The target is a DUF309 domain-containing protein from a Planctomycetales bacterium.

Target sequence: MMSNIPVLLPATQMPPYSYVPGKFPHPIRDPKGHSFGTAAEKVMYLDPDKWDYCDTYLRGIDLFNHGYYWESHESWEAVWNAAGREGTVADFIKGLIKLAAASVKAREGSAIGVARHATRGDKLFGKVQAETPNLMGLSLVELREFAQHLASNAEQVVNTSDAPVARLHDYVLVPAKTNATKTV

Starting minibinder sequence: TAREILERMKATEDREEFKRLARELKRAFEEQGPDDPVEDELQNLMIDRLGVSVEDLLIGDDLD

Predicted structure:
Amino acid sequence: MMSNIPVLLPATQMPPYSYVPGKFPHPIRDPKGHSFGTAAEKVMYLDPDKWDYCDTYLRGIDLFNHGYYWESHESWEAVWNAAGREGTVADFIKGLIKLAAASVKAREGSAIGVARHATRGDKLFGKVQAETPNLMGLSLVELREFAQHLASNAEQVVNTSDAPVARLHDYVLVPAKTNATKTV
Amino acid sequence: TAREILERMKATEDREEFKRLARELKRAFEEQGPDDPVEDELQNLMIDRLGVSVEDLLIGDDLD
Repeated sequence: MMSNIPVLLPATQMPPYSYVPGKFPHPIRDPKGHSFGTAAEKVMYLDPDKWDYCDTYLRGIDLFNHGYYWESHESWEAVWNAAGREGTVADFIKGLIKLAAASVKAREGSAIGVARHATRGDKLFGKVQAETPNLMGLSLVELREFAQHLASNAEQVVNTSDAPVARLHDYVLVPAKTNATKTV
Repeated sequence: TAREILERMKATEDREEFKRLARELKRAFEEQGPDDPVEDELQNLMIDRLGVSVEDLLIGDDLD
């Protein structure tokens, strides 16, 4: 059964394609890229208790949920830098980045890449889970189940379609205030 | 090995040599398997030297 995919930032336009190395122009550096000439997204400050006010975090979720995996990792990299690159919140964001990276590897045709990135993501989420069951609106149990599913089903997840966007997963990231965060 | 390439990356001040070694290290990960400690050190080195995340290297196809 197909789920309804929420749009957290409905005013945001999705790019015309999701970058897959070797299939499409690099979004930023290639003159034909969908974001050529634009500045990298910056996050000046992250309050993990106010994650729902961080548009960059939410944009990463919308991009991931709609099959824009490379673009999702780009948004989350900005959040990860704002989180200070170390600690529980940084590990949480890096885990999400690893799920996006695994998904890009699936579009590249690398089941090994899927499994390796997803396994690293699960390991990071495990460190976060030791501190809190939920963070920034997401359940660590659910994230780990998803990461483990990707790692175990890497061959089935591979999708080398030439379509500009290919949504790979039934699982949808749905952040909620009832998954209250624990500040670390 | 992945560790040996990382140490060469730390030693060089040449930006183009640094990029070449980074691509070589990516290939080493792909051929020899993951090395989380080396990747973690590479993460900080990439940010310091190129201003990009290690994920740009690991899932991208260039550093131009």

Every structure and binding outcome here is predicted; none was measured.

Binder Gln43 rests on target Trp80 and hydrogen-bonds to Lys94, while binder Gln32 has no lasting contact. Does Gln32Glu+Gln43Asp impair predicted binding? No, it improves it, and this candidate becomes the running best. Asp43 keeps Trp80 and forms a salt bridge with Lys94; Glu32 stays off the interface. The charge pair plausibly helps, though neither mutation is tested alone.

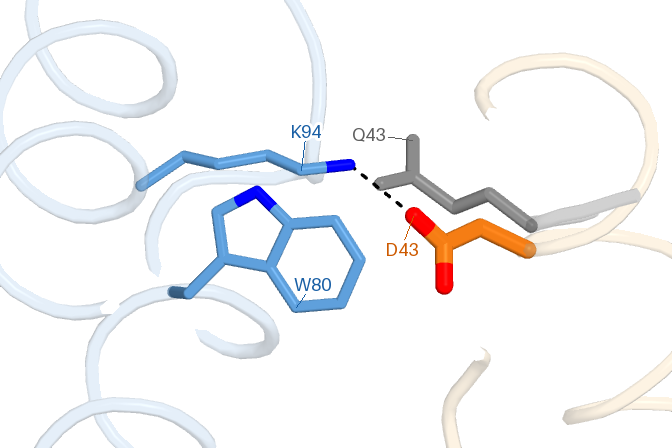
Gln43Asp beside target Trp80 and Lys94, with the old side chain gray, the new one orange and target residues blue. The close-ups each come from a single predicted structure, whose polar contacts are dashed; the text follows the consensus of the predictions, so the two can differ.

Binder Asp36 pairs with target Arg120 and Lys123, and binder Asp56 hydrogen-bonds to target His73. Does Asp36Asn+Asp56Leu hurt modelled binding? Yes, badly. Asn36 only grazes Arg120, and Leu56 lies against target Trp70. Hydrophobic contact apparently cannot repay the lost polar interactions.

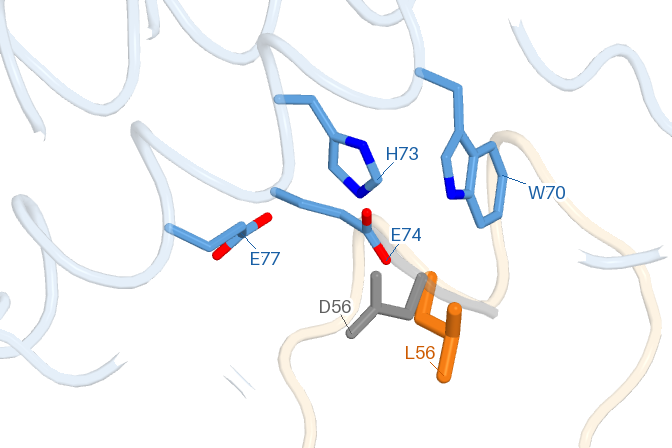
Asp56Leu with target Trp70, His73, Glu74 and Glu77.

Besides touching target His73, binder Asp56 sits near the target's like-charged Glu74 and Glu77. In what direction, if any, would Asp56Glu move predicted binding? Upward, and the mutation joins the running best. Glu56 hydrogen-bonds to target His26, pairs with Arg29 and touches Trp70, though Glu74 remains close. The extra methylene probably lets the acid reach more suitable partners.

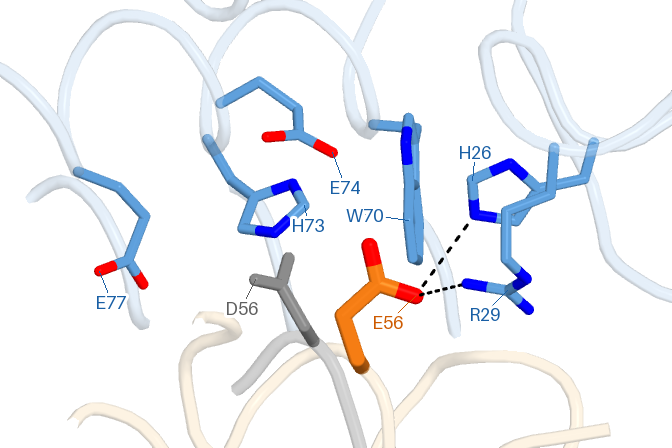
Asp56Glu with target His26, Arg29, Trp70 and Glu74.

Binder Ile59, in helix 4, nestles among target Trp70, Ala101, Val104, Lys105 and His117. Is the binder predicted to bind better with Ile59Leu? No, worse. Leu59 keeps these neighbors except His117. Both side chains are hydrophobic and equal in size, so the position of the branch likely matters.

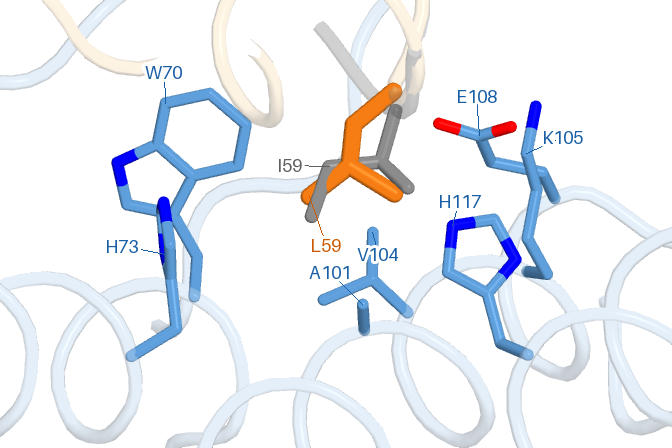
Ile59Leu among target Trp70, Ala101, Val104, Lys105 and His117.

In that same pocket, does Ile59Phe impair computed binding? Yes, it is impaired. Phe59 gains target His73 but loses Lys105 and His117, and binder Glu56 lets go of target His26 and Trp70. The ring may fit less well than isoleucine and unsettle nearby contacts.

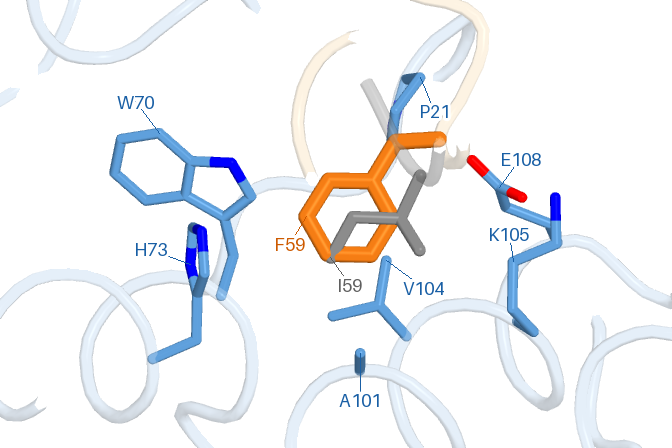
Ile59Phe among target Trp70, His73, Ala101 and Val104.

Binder Asp43, in helix 3, touches target Trp80 and pairs with Lys94. Does Asp43Glu hurt predicted binding? Yes, it does. Glu43 retains both partners but comes near target Glu77, which loses its hydrogen bond to binder Ser53. Here, lengthening an acid seems to add repulsion without finding a new partner.

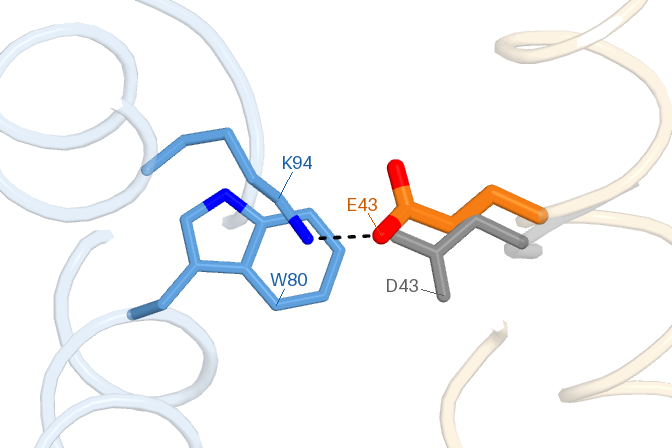
Asp43Glu beside target Trp80 and Lys94.

Binder Glu56 engages target His26, Arg29 and Trp70, and binder Leu58 leans on target His117. Which way, if any, would Glu56Arg+Leu58Val move modelled binding? Sharply downward. Arg56 pairs with target Glu74 and Glu77, and Val58 keeps His117, but the binder shifts and its Asp43 leaves target Trp80. The new salt bridges may come at the expense of the wider fit, though either mutation could be responsible.

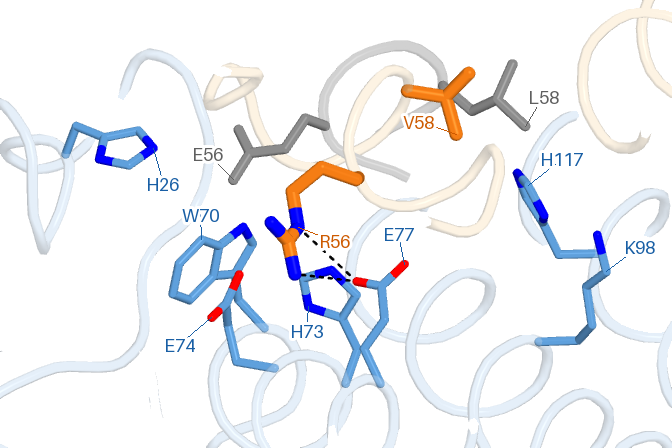
Glu56Arg+Leu58Val with target His26, Glu74, Glu77 and His117.

Binder Glu55 lies against target His73 and Ile97 and pairs with Lys98. Binder Asp36, Leu58 and Asp61 meet target Arg120, His117 and Arg29, respectively. Is binding expected to be better with Asp36Met+Glu55Lys+Leu58Met+Asp61Glu? No, far worse. The prediction settles on no reliable arrangement, so there are no new contacts to interpret. Removing one acid and reversing another's charge opposite basic target residues is a plausible cause.

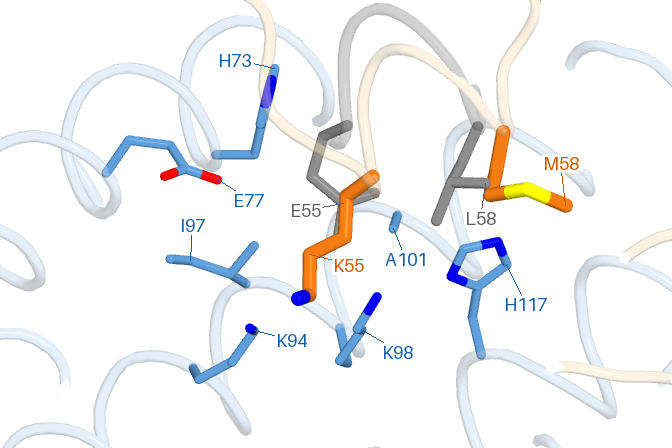
Glu55Lys+Leu58Met, overlaid on the earlier design's pose, with target Ile97, Lys98 and His117.

Binder Ser53, in the loop before helix 4, hydrogen-bonds to target Glu77. Does Ser53Ile impair predicted binding? Yes, severely. Ile53 touches target Glu77, Trp80, Lys94 and Ile97 but has no hydroxyl to offer, and binder Asp43 loses its contact with Trp80. This spot appears to need a small polar side chain.

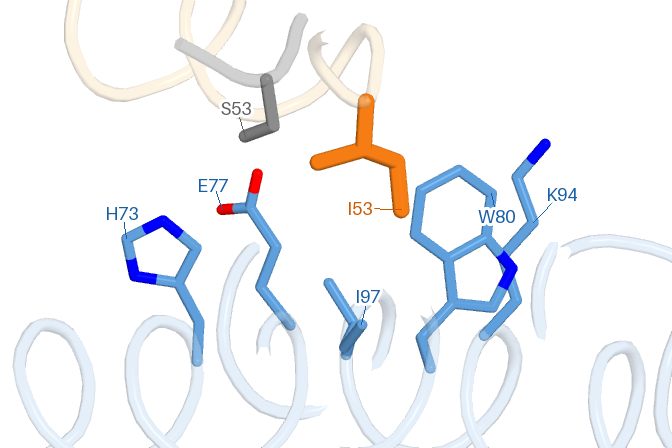
Ser53Ile among target Glu77, Trp80, Lys94 and Ile97.

Binder Asp40 forms a salt bridge with target Arg120, while binder Leu58 touches target His117. Does Asp40Trp+Leu58Tyr hurt computed binding? Yes, greatly. Trp40 turns to target Glu86 and the backbone of Arg85, while Tyr58 stays on His117. Giving up the Arg120 charge pair is a likely cost, although the two mutations are not separated.

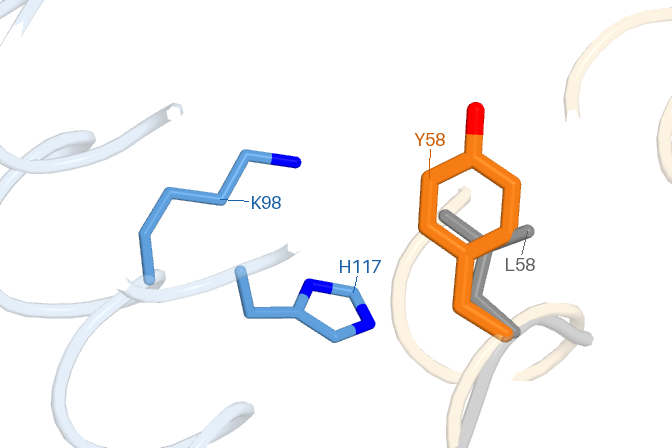
Leu58Tyr beside target Lys98 and His117.

Binder Glu55 contacts target His73, Ile97 and Lys98, and binder Ile59 occupies the pocket by target Trp70. In what direction, if any, would Glu55Asp+Ile59Leu move predicted binding? Far downward. Asp55 pairs with target Lys94 as well as Lys98 but leaves His73, while Leu59 trades target His117 for His73. Ile59Leu alone costs less, suggesting that the shorter acid adds harm despite its new salt bridge.

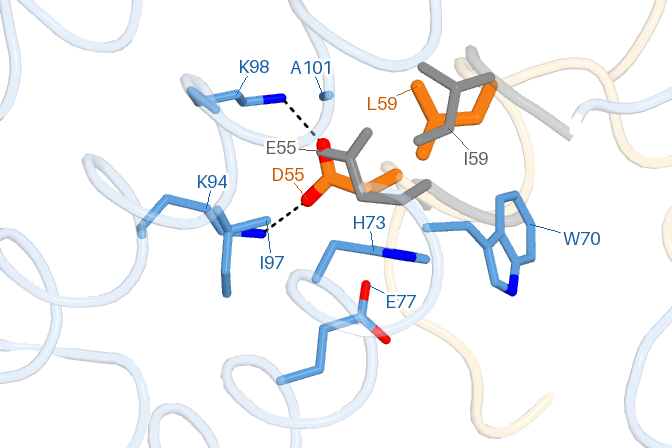
Glu55Asp+Ile59Leu with target Trp70, His73, Lys94 and Lys98.

Binder Ile47 rests on target Trp80 and Arg85, and binder Asp36, Asp43 and Asp61 pair with target Arg120, Lys94 and Arg29, respectively. Is modelled binding better with Asp36Pro+Asp43Glu+Ile47Leu+Asp61Asn? No, much worse. Pro36 scarcely reaches Arg120, Glu43 switches to target Lys98 and Arg120, Leu47 keeps only Trp80, and Asn61 moves to target Pro21. Lost charge pairs at both ends of the interface probably contribute, but no single mutation can be blamed.

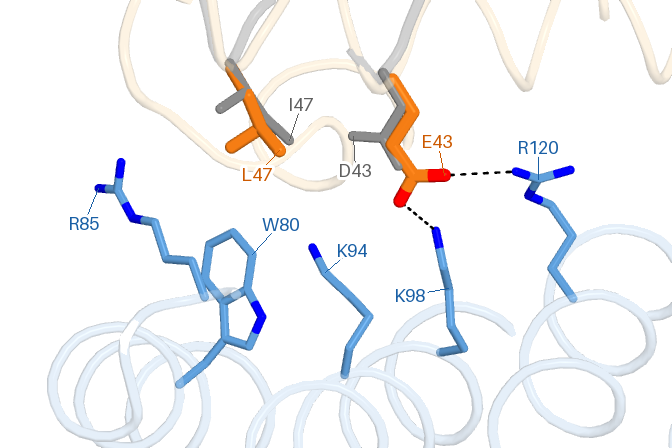
Asp43Glu+Ile47Leu, with the old binder overlaid on the new pose, near target Trp80, Arg85, Lys98 and Arg120.

Binder Thr1 and Ala2 make no consistent target contact; binder Ile47 touches target Trp80 and Arg85, and binder Leu58 touches target His117. Does Thr1Met+Ala2Met+Ile47Tyr+Leu58Trp impair predicted binding? No, it improves it, and all four mutations enter the running best. Tyr47 spreads across target Glu77, Trp80, Asn81 and Arg85, hydrogen-bonding to Asn81. Trp58 keeps His117 and bonds through its backbone to target Lys105, while the methionines stay off the interface. Broader aromatic contact may explain the gain, though no mutation is isolated.

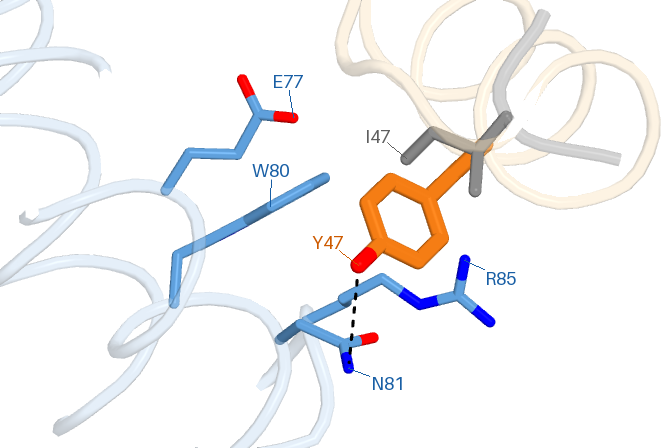
Ile47Tyr with target Glu77, Trp80, Asn81 and Arg85.

Binder Tyr47 now covers that patch, and binder Pro34, Asp40 and Asp43 meet target Arg116, Arg120 and Lys94, respectively. Does Pro34Met+Asp40Tyr+Asp43Glu+Tyr47Glu hurt modelled binding? Yes, by a wide margin. Met34 just brushes Arg120, Tyr40 turns to target Glu86, Glu43 keeps its partners, and Glu47 finds no stable contact. Losing the ring at 47 and the acid at 40 may compound the cost seen for Asp43Glu alone.

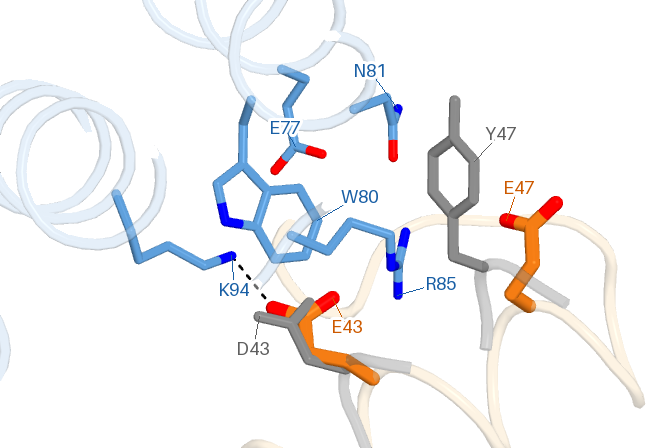
Asp43Glu+Tyr47Glu with target Glu77, Trp80, Asn81 and Lys94.

Binder Asp43 contacts target Trp80 and Lys94, and binder Trp58 contacts target Lys105 and His117. Which way, if any, would Asp43Phe+Trp58Ser move predicted binding? Steeply downward. Phe43 touches the same residues but cannot form a salt bridge, and Ser58 keeps the backbone bond to Lys105 while losing His117. Both the missing charge and the missing bulk could matter.

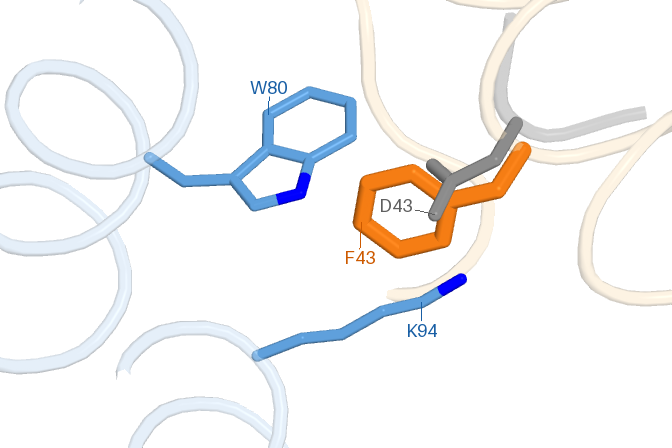
Asp43Phe beside target Trp80 and Lys94.

The best candidate overall carries Thr1Met+Ala2Met+Gln32Glu+Gln43Asp+Ile47Tyr+Asp56Glu+Leu58Trp. It is predicted to bind far better than the starting design, with a confidently modelled interface.

Final sequence: MMREILERMKATEDREEFKRLARELKRAFEEEGPDDPVEDELDNLMYDRLGVSVEELWIGDDLD

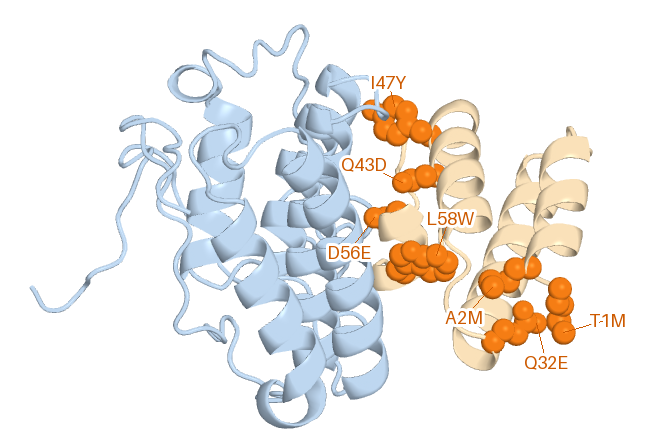
The final complex, with the target pale blue, the binder pale orange and side chains that differ from the start as orange spheres.

The predictions favor a binder whose third and fourth helices present acids to this target's basic residues. Binder Asp36 and Asp40 meet target Arg120, binder Glu39, Asp43 and Glu55 gather around target Lys94 and Lys98, and binder Asp48 pairs with target Arg85. Binder Glu56 and the loop residue Asp61 engage target Arg29. Length matters along with charge: the models prefer aspartate at binder position 43, but glutamate at 56 and probably at 55.

Among these charges, the predictions favor isoleucine at binder position 59 for the pocket lined by target Trp70, Ala101 and Val104, and a small hydrogen-bonding serine at 53 against target Glu77. Binder Tyr47 over target Trp80 and Asn81, and binder Trp58 on target His117, are favored as part of a group of mutations. The changes to avoid in the binder, by these predictions, are leucine or phenylalanine at 59, hydrophobic bulk at 53, and combinations that remove or reverse the paired acids, even when they create new contacts elsewhere.